The target is a LuxR family two-component transcriptional regulator from Dinghuibacter.

Target sequence: MISIGMIEDSLMLRKNLEKMFDYDPDMDLYFSLPSVEQLISNTELHKNSPAVILLDIELPGISGLDGIPILRKIYPSADIVIITGNMDEDVIWSATVRGAKGYLLKPVAFAQLKEQLYQIREGSTLISPVAANILVRKLNGITEERRTDYEDILTKKEAEVVSYFLKGFTYKQIAMVMQISVSTVNDHQKKIYKKLNVNSKYELLARFLPN

Starting minibinder sequence: DLAKILRELVKVLKKYEASFPKSKNEKLIGKIEALIIEAVQIVSAILKANKSGNKKAKKAFLKRLKKIAKRFKAYMKEFEEDVAEEEEEEEEEE

Co-folded model of the target and the binder:
């Protein structure tokens, strides 16, 4: 028996899912509401927690994204699963950061929804392959952004100095290749250290070399 | 410190990305995906703690992220074993 709450403004979808949950003996629909506001105002529903809350992102009034922290406060033990037609990568990321535990992209066949709800009892989650790939890509990009963020902070000349330094050039050799004075190379190096918040050659190399 | 943990996590995530379409073990994939969600939430919390200067919270979250990276490695080893067994079965059928 899986206890479920649902917030979805589409009357047709709500009624269709209500019928499907009523027919299934393993599912208990604890609430079915068109808005987060109606959940907030109905304090009797706060007395017990569903195991899973199905939440549409695109709601009038309080959006699903803003609803996530509200639902987590009311139901700290419930898993919040997003059901939406919105494939925006920033929305999926933001929902995850706010505490969503799963994503289902519309249209969702009831048989697929039901199977994924069973998986939540075994420590799995409700996630679509598309949403999973977005999250992995964004996590991987955070690592790349940490490395490339520092390249965006540096001027073109400063980045050029770093590239020659990584190739093993001395400051004198860098000055020669770039046709600038050694004093100018030293000025770039001071700015590079400050902008990258490093204090030594070792720390600089550690930022750019693979582990 | 954070950079080292993130490099380990990314290495595991790259293995997951490369292997994702090959596995038919839906239960193990679901557990791996739950860890992906938890990893995102912990990384976000670390970045927030770092901005606020809360070193105690940052240390606690880093410890949790390290445990998640260990669980990723364990699940990916199990996943790779399943894929290797599947490949052996295909060769025997030929």
């Amino acid at each position: 028996m899986i206890s479920i709450g649902m917030i979805e403004d589409s009357l047709m979808l709500r009624k269709n899912l209500e019928k499907m949950f009523d027919y299934d003996p393993d599912m208990d629909l604890y609430f079915s509401l068109p808005s987060v506001e109606q959940l907030i105002s109905n304090t009797e529903l706060h007395k017990n927690s569903p195991a899973v809350i199905l939440l549409d992102i695109e709601l009038p009034g309080i959006s699903g994204l803003d609803g996530i922290p509200i639902l987590r406060k009311i139901y700290p033990s419930a898993d919040i699963v997003i059901i939406t037609g919105n494939m925006d990568e920033d929305v999926i990321w933001s929902a995850t950061v706010r505490g969503a535990k799963g994503y289902l992209l519309k249209p969702v066949a009831f048989a697929q929804l039901k199977e994924q709800l069973y998986q939540i009892r075994e420590g799995s989650t409700l996630i679509s392959p598309v949403a999973a790939n977005i999250l992995v890509r964004k996590l991987n990009g955070i690592t790349e952004e940490r490395r490339t963020d520092y390249e965006d902070i540096l001027t073109k000349k400063e980045a050029e100095v770093v590239s020659y330094f990584l190739k093993g050039f001395t400051y004198k050799q860098i000055a020669m290749v770039m046709q600038i004075s050694v004093s100018t190379v030293n000025d770039h190096q001071k700015k590079i250290y400050k902008k990258l918040n490093v204090n030594s050659k070792y720390e600089l190399l550690a930022r750019f070399l693979p582990n | 410190d954070l950079a080292k943990i993130l490099r380990e996590l990314v290495k595991v995530l790259k293995k997951y990305e490369a292997s994702f379409p090959k596995s038919k073990n839906e239960k193990l994939i679901g557990k791996i995906e739950a860890l992906i969600i938890e990893a995102v939430q912990i990384v976000s919390a670390i970045l927030k703690a770092n901005k606020s200067g809360n070193k105690k919270a940052k240390k606690a979250f880093l410890k949790r992220l390290k445990k998640i990276a260990k669980r990723f490695k364990a699940y990916m080893k199990e996943f790779e074993e399943d894929v290797a067994e599947e490949e052996e079965e295909e060769e025997e059928e030929e």

All structures and binding effects described here are computed, not measured.

## Round 1: Y16->M

Q: Binder Y16, in helix 1, rests against target V136. Is Y16->M predicted to be harmful or helpful?

A: Neither, apparently, so the starting design remains the current lead. Methionine finds no steady contact and nearby packing rearranges, suggesting that the aromatic ring contributes little.

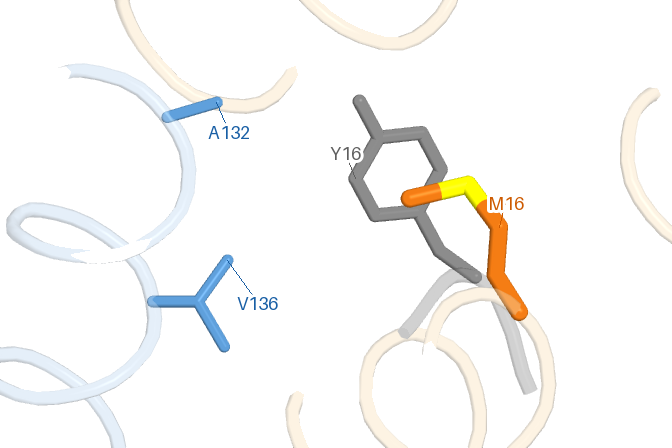
Y16->M is shown with the old side chain gray, the new one orange, and target A132 and V136 blue. In every panel, a dashed line is a polar contact in that particular model; the discussion ignores those that don't recur across predictions.

## Round 2: Four swaps

Q: In binder helix 1, L2 and K14 graze target R146 and N140 respectively, while R7 has no steady partner. In helix 2, I37 packs against target K101, T125 and I127. With L2->I, R7->K, K14->R and I37->R, would predicted binding suffer?

A: Yes, it would, and the swaps are dropped. The variant cannot be placed reliably on the target. I37->R, the least conservative change, is the natural suspect.

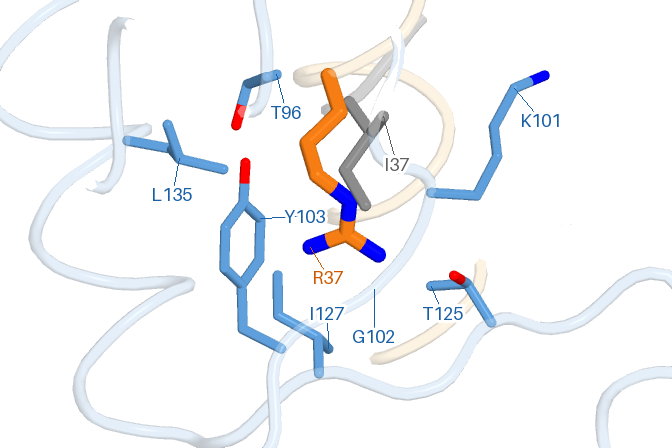
I37->R is overlaid on the earlier pose near target K101, T125 and I127.

## Round 3: K27->S

Q: Binder K27, in helix 2, brushes target E122 and S124. Does K27->S enhance predicted binding?

A: No, it is essentially unaltered, and K27 stays. Serine makes no lasting contact, so the lysine's glancing touches seem dispensable.

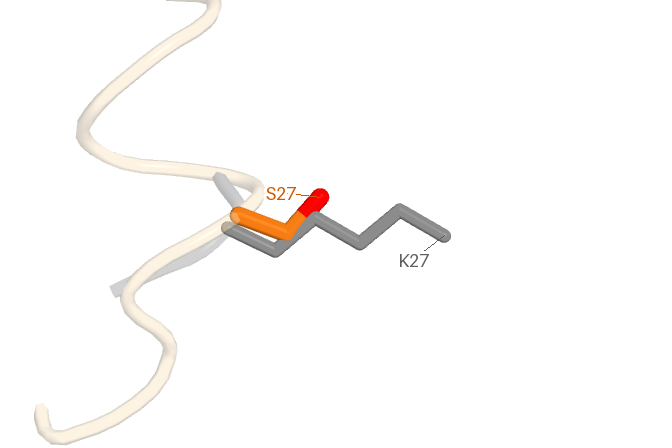
K27->S is shown with the old binder overlaid on the new pose.

## Round 4: I37->R

Q: Binder I37 lies against target K101, T125 and I127. With I37->R alone, is binding expected to be weaker than the current lead's, or stronger?

A: Weaker, most likely, so I37 stays. Again no reliable pose emerges, and this swap could account for round 2. Arginine probably fits badly because it brings a long, positive side chain into a partly nonpolar site beside target K101.

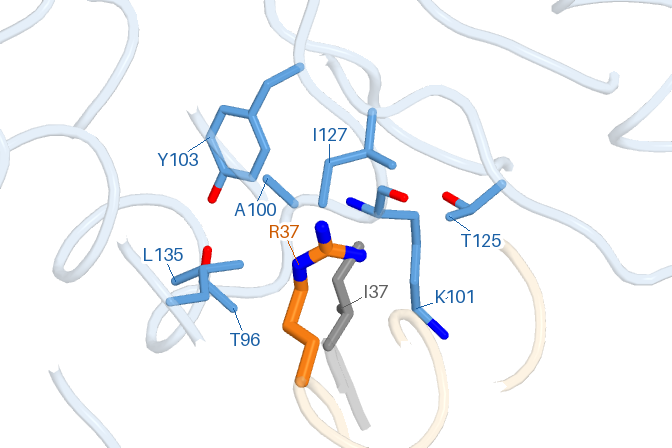
I37->R is overlaid on the earlier pose among target T96, K101, Y103 and I127.

## Round 5: E17->V

Q: Binder E17, in helix 1, leans on target V136. Tell me if E17->V compromises predicted binding.

A: It doesn't; it strengthens it greatly, and this becomes the current lead. Valine packs against target N133 as well as V136. Among other shifts, binder L6 reaches target I142 and binder I29 reaches target L126. A compact hydrophobic group probably suits target V136 better than a carboxylate, which is costly to pull out of water.

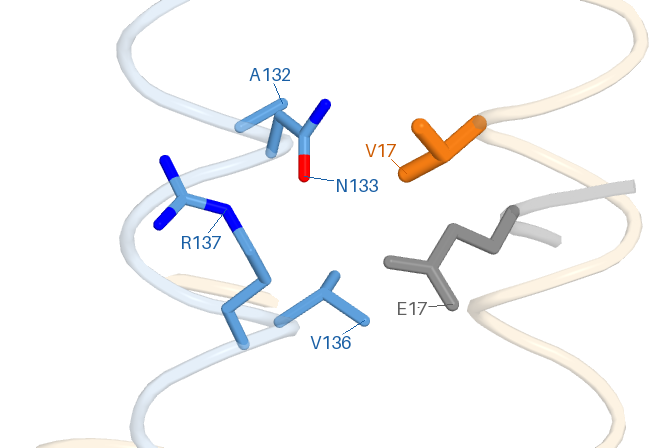
E17->V is shown beside target A132, N133, V136 and R137.

## Round 6: Four swaps

Q: Binder V10 touches target L139 and N140, binder L13 touches target V136, and binder V17 touches target N133 and V136. In helix 2, binder G30 forms a backbone-to-backbone hydrogen bond with target T125. Should I expect V10->E, L13->M, V17->I and G30->R to leave binding intact, or change it?

A: Expect a large change for the worse; none is kept. Binder E10 hydrogen-bonds to target N140 but leaves L139. Methionine keeps the target V136 contact, while isoleucine only skims target N133. Arginine reaches target Q119 and S124, but the backbone bond disappears. Lost hydrophobic packing and lost backbone pairing could both contribute.

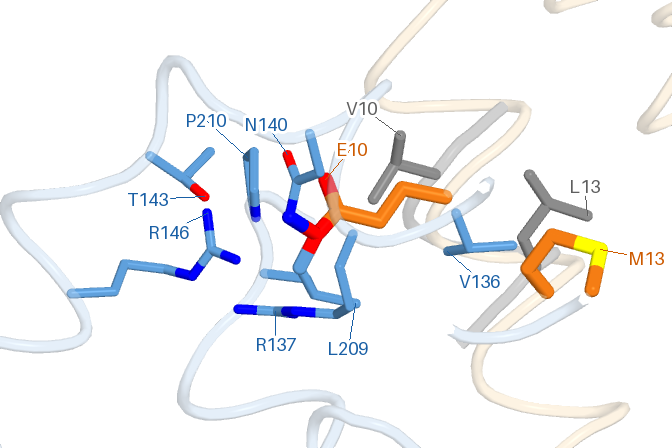
V10->E and L13->M appear near target V136 and N140, with the old binder overlaid on the new pose.

## Round 7: Four swaps

Q: Binder R7 touches target T143. In helix 2, binder E26 sits near like-charged target E115 and has a backbone hydrogen bond to target Q119. Binder V40 nestles among target W93, T96, L135 and L139, and binder Q41 hydrogen-bonds to the target backbone at T96 and A100. Are R7->Y, E26->Q, V40->L and Q41->D together predicted to harm or help?

A: To harm, and severely, so they are discarded. With no dependable pose, the cause is uncertain. Leucine may overfill valine's pocket, and aspartate is shorter than glutamine and lacks its hydrogen-bond donor.

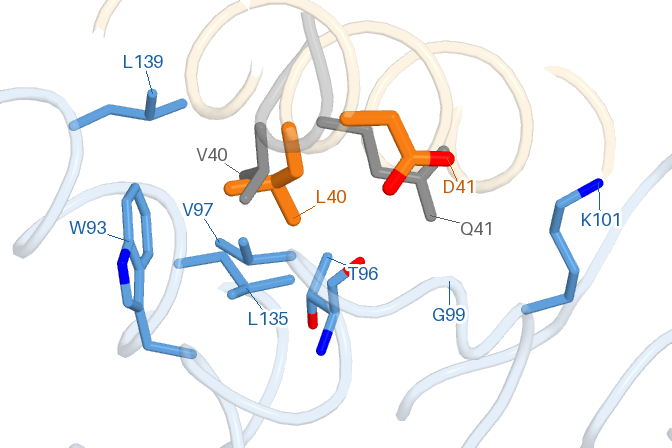
V40->L and Q41->D are overlaid on the earlier pose near target W93, T96, L135 and L139.

## Round 8: V10->L and G30->V

Q: Binder V10 meets target L139 and N140, and binder G30 pairs with the backbone of target T125. If V10->L and G30->V were made, would modelled binding suffer?

A: Yes, badly, and the current lead stands. Leucine retains both partners, while the new valine presses on target S124 and loses the backbone bond. Together with round 6, this suggests that a side chain at binder position 30 obstructs the close approach glycine allows, though neither round isolates it.

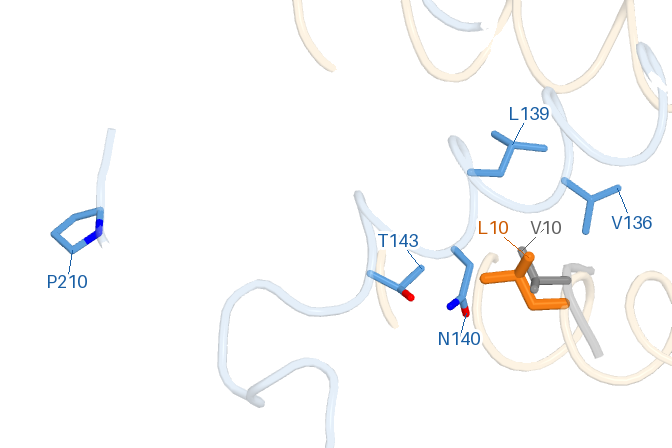
V10->L is shown with target V136, L139, N140 and T143.

## Round 9: I29->V

Q: Binder I29, in helix 2, sits against target L126. Does I29->V enhance computed binding?

A: No, it is about the same, and the swap is not kept. The shorter valine only grazes target T125 and L126, so this packing appears to matter little.

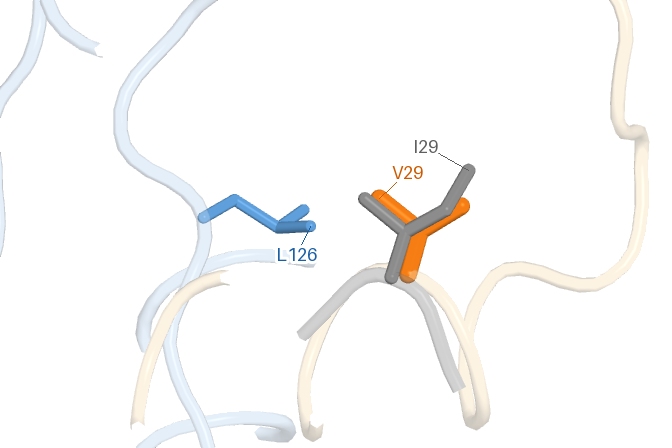
I29->V is shown beside target L126.

## Round 10: E26->K and N50->E

Q: Binder E26 lies near negative target E115, with a backbone hydrogen bond to target Q119. Binder N50, far along helix 2, has no steady partner. Would E26->K with N50->E be predicted to bind more weakly than the current lead, or more strongly?

A: More strongly, most likely, and both carry forward. Lysine keeps the backbone bond and removes the like-charge pairing. Binder E50 forms a salt bridge with target R146, although positive binder K58 now lies near that arginine too. Better charge matching probably explains the gain, but neither swap is tested alone.

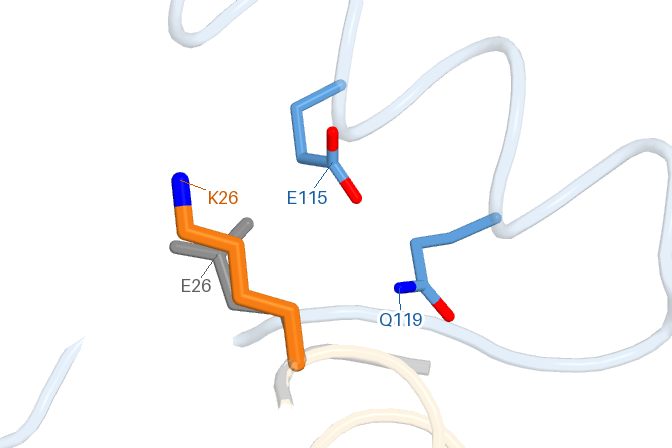
E26->K is shown with target E115 and Q119.

## Round 11: E33->N

Q: Binder E33, in helix 2, touches target I127 and hydrogen-bonds to its backbone. Tell me if E33->N compromises predicted binding.

A: No, it is intact, and the current lead is unchanged. Asparagine loses that bond but packs against target T125 and I127. Small gains elsewhere, such as binder P21 meeting target P129, may offset the losses.

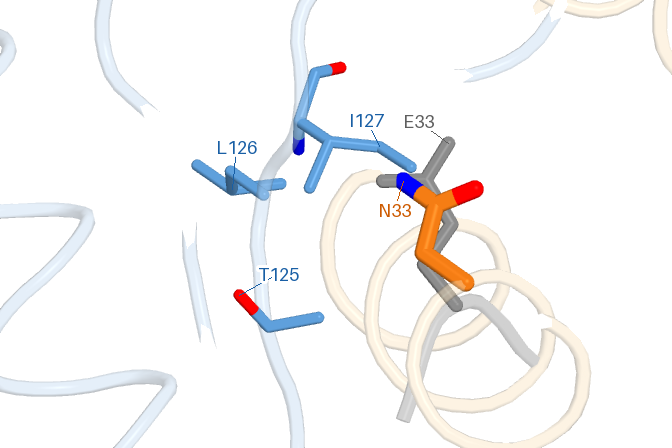
E33->N is shown beside target T125, L126 and I127.

## Round 12: R7->L and K14->A

Q: In helix 1, binder R7 now skims target T143, R146 and R147, and binder K14 hydrogen-bonds to target N140. Should I expect R7->L and K14->A to leave binding intact, or change it?

A: Expect it to stay intact; neither is adopted. Leucine settles against target T143, while alanine gives up the bond and just brushes target V136. Either that bond is worth little or the new packing compensates.

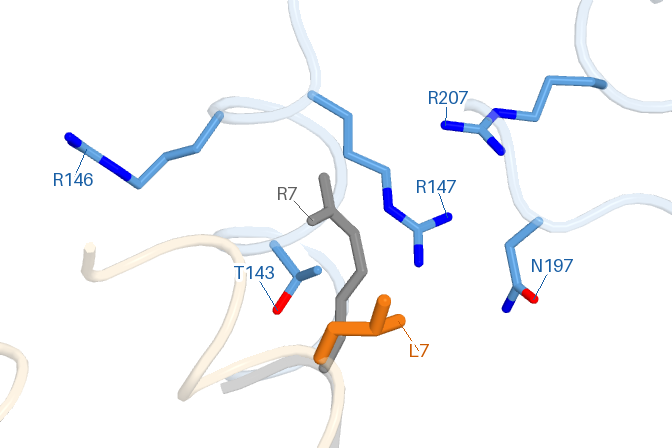
R7->L is shown near target T143, R146 and R147.

## Round 13: Four swaps

Q: Binder R7 lightly touches the target around T143. Binder K14 and E33 hydrogen-bond to target N140 and the I127 backbone respectively, and binder E50 pairs with target R146. Are R7->N, K14->R, E33->F and E50->K harmful or helpful to predicted binding?

A: Very harmful, apparently, and all are dropped. Asparagine bonds to target T143 and phenylalanine spreads over target T125, L126, I127 and A132, but both earlier hydrogen bonds and the salt bridge vanish. Rounds 11 and 12 tolerate losing each hydrogen bond, so suspicion falls on the charge reversal near target R146 or on phenylalanine's bulk.

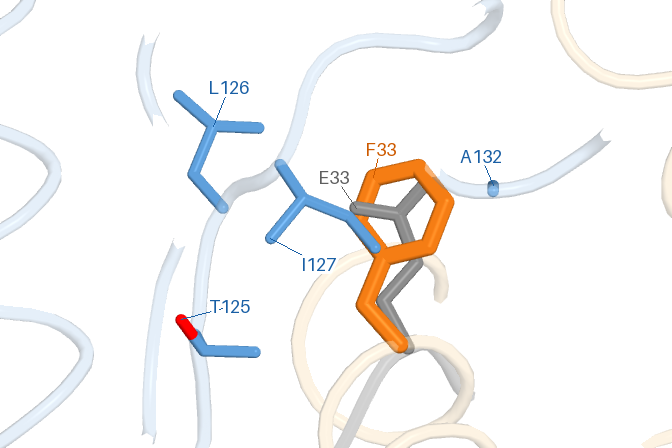
E33->F is shown with target T125, L126, I127 and A132.

## Round 14: V10->M

Q: Binder V10 rests on target L139 and N140. If V10->M were made, would predicted binding suffer?

A: No, it would hold steady, and V10 stays. Methionine additionally reaches target V136 and T143, but binder L6 loses its packing against target L139 and I142. The longer side chain seems to gain contact at its neighbour's expense.

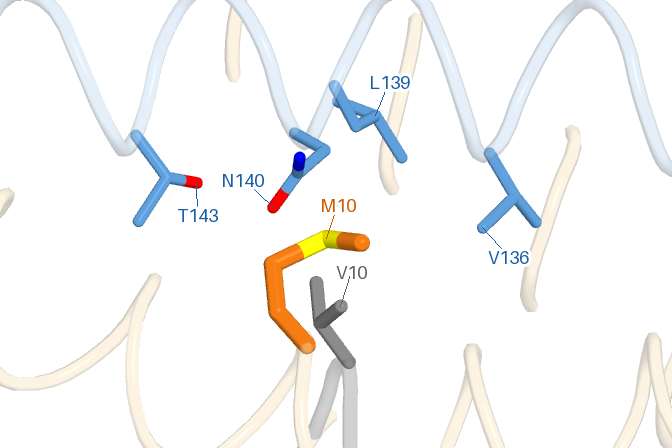
V10->M is shown among target V136, L139, N140 and T143.

## Round 15: L6->S and K27->T

Q: Binder L6, in helix 1, covers target L139, I142 and T143, while binder K27 grazes target Q119. Do L6->S and K27->T enhance modelled binding?

A: No, they reduce it sharply and are set aside. Serine hardly reaches target L139 and I142, threonine has no steady contact, and the binder shifts, losing hydrogen bonds to target N140 and Q119. Since round 3 tolerates replacing binder K27, the likelier cause is a small polar serine facing a hydrophobic patch.

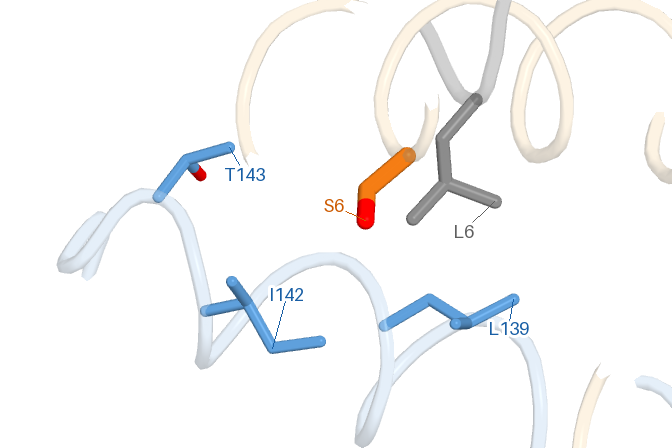
L6->S is shown with target L139, I142 and T143.

## Round 16: Four swaps

Q: Binder F20, in helix 1, lies on target P129. In helix 2, binder I29 brushes target T125 and L126, binder E33 bonds to the backbone of target I127, and binder A39 has no steady partner. Would F20->L, I29->T, E33->N and A39->S make predicted binding weaker or stronger?

A: Stronger, most likely, and all four enter the current lead. Leucine still contacts target P129, now joined by binder P21. Asparagine hydrogen-bonds to the backbone of target T125, which threonine only grazes, and serine has no steady contact. Binder K26 gains a salt bridge with target E115 and packs against target L126. Since E33->N alone is neutral, the benefit probably involves the other swaps, perhaps through a subtle resettling of this end of the interface.

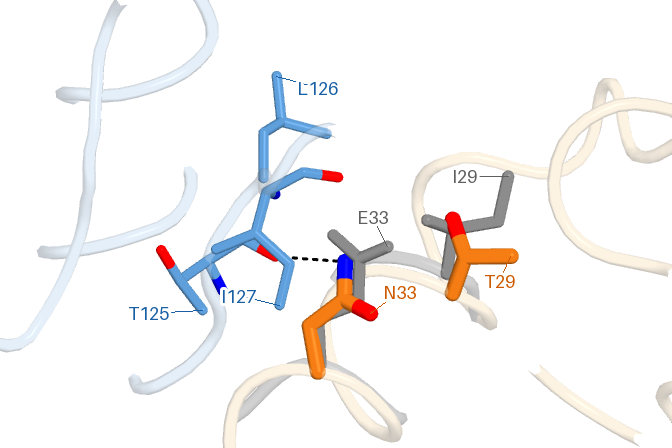
E33->N and I29->T are shown beside target T125, L126 and I127.

## Round 17: Four swaps

Q: Binder L20 touches target P129, and binder K26 engages target E115, Q119 and L126. In binder helix 2, K31 grazes target S124 and A34 packs against it. Should I expect L20->I, K26->S, K31->Y and A34->T to leave binding intact, or change it?

A: Expect a change for the worse; none is kept. Tyrosine rests on target S124, but threonine only skims that loop, isoleucine leaves target P129, and serine loses the salt bridge and backbone bond. Binder Q41 also loses its bond to target A100. These losses plausibly outweigh the new contact.

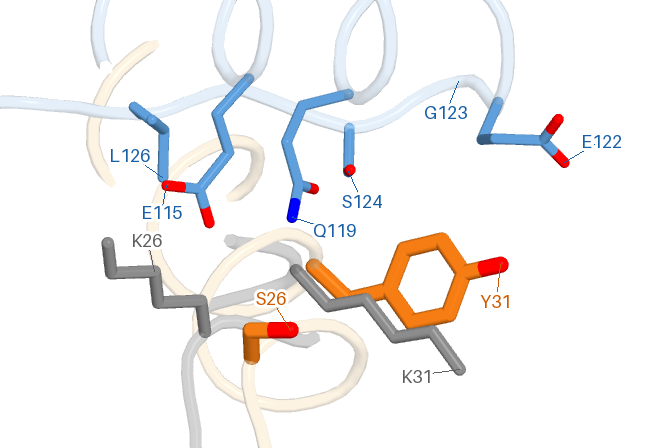
K26->S and K31->Y are shown near target E115, Q119, S124 and L126.

## The final design

The best design comes from round 16 and is predicted to bind far better than the start. It carries E17->V, F20->L, E26->K, I29->T, E33->N, A39->S and N50->E.

Final sequence: DLAKILRELVKVLKKYVASLPKSKNKKLTGKINALIIESVQIVSAILKAEKSGNKKAKKAFLKRLKKIAKRFKAYMKEFEEDVAEEEEEEEEEE

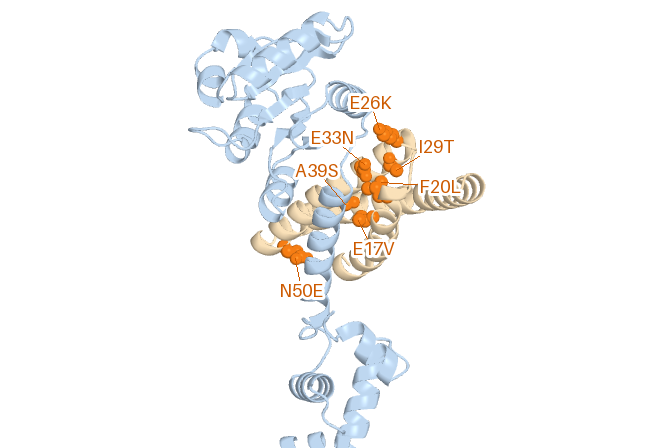
The final complex shows the target in pale blue and the binder in pale orange, with side chains changed from the start as orange spheres.

## What this target wants

Along binder helix 1, the predictions favor hydrophobic side chains at positions 6, 10, 13, 17 and 20, facing the target surface around P129, V136, L139 and I142. Valine in place of glutamate at 17 is the clearest single gain.

Along binder helix 2, they favor glycine at 30 against the target T125 backbone, nonpolar residues at 37 and 40, and glutamine at 41 to bond with the target backbone. They also favor complementary charges, with binder K26 facing target E115 and binder E50 facing target R146. Except for position 37, these helix 2 preferences rest on grouped swaps.

Binder positions 7, 14, 16, 27, 29 and 33 tolerate at least some change. The predictions argue against arginine at 37 and, less directly, against a side chain at 30, a small polar residue at 6 or a positive charge at 50. Extra contact alone, as with methionine at 10, need not improve predicted binding.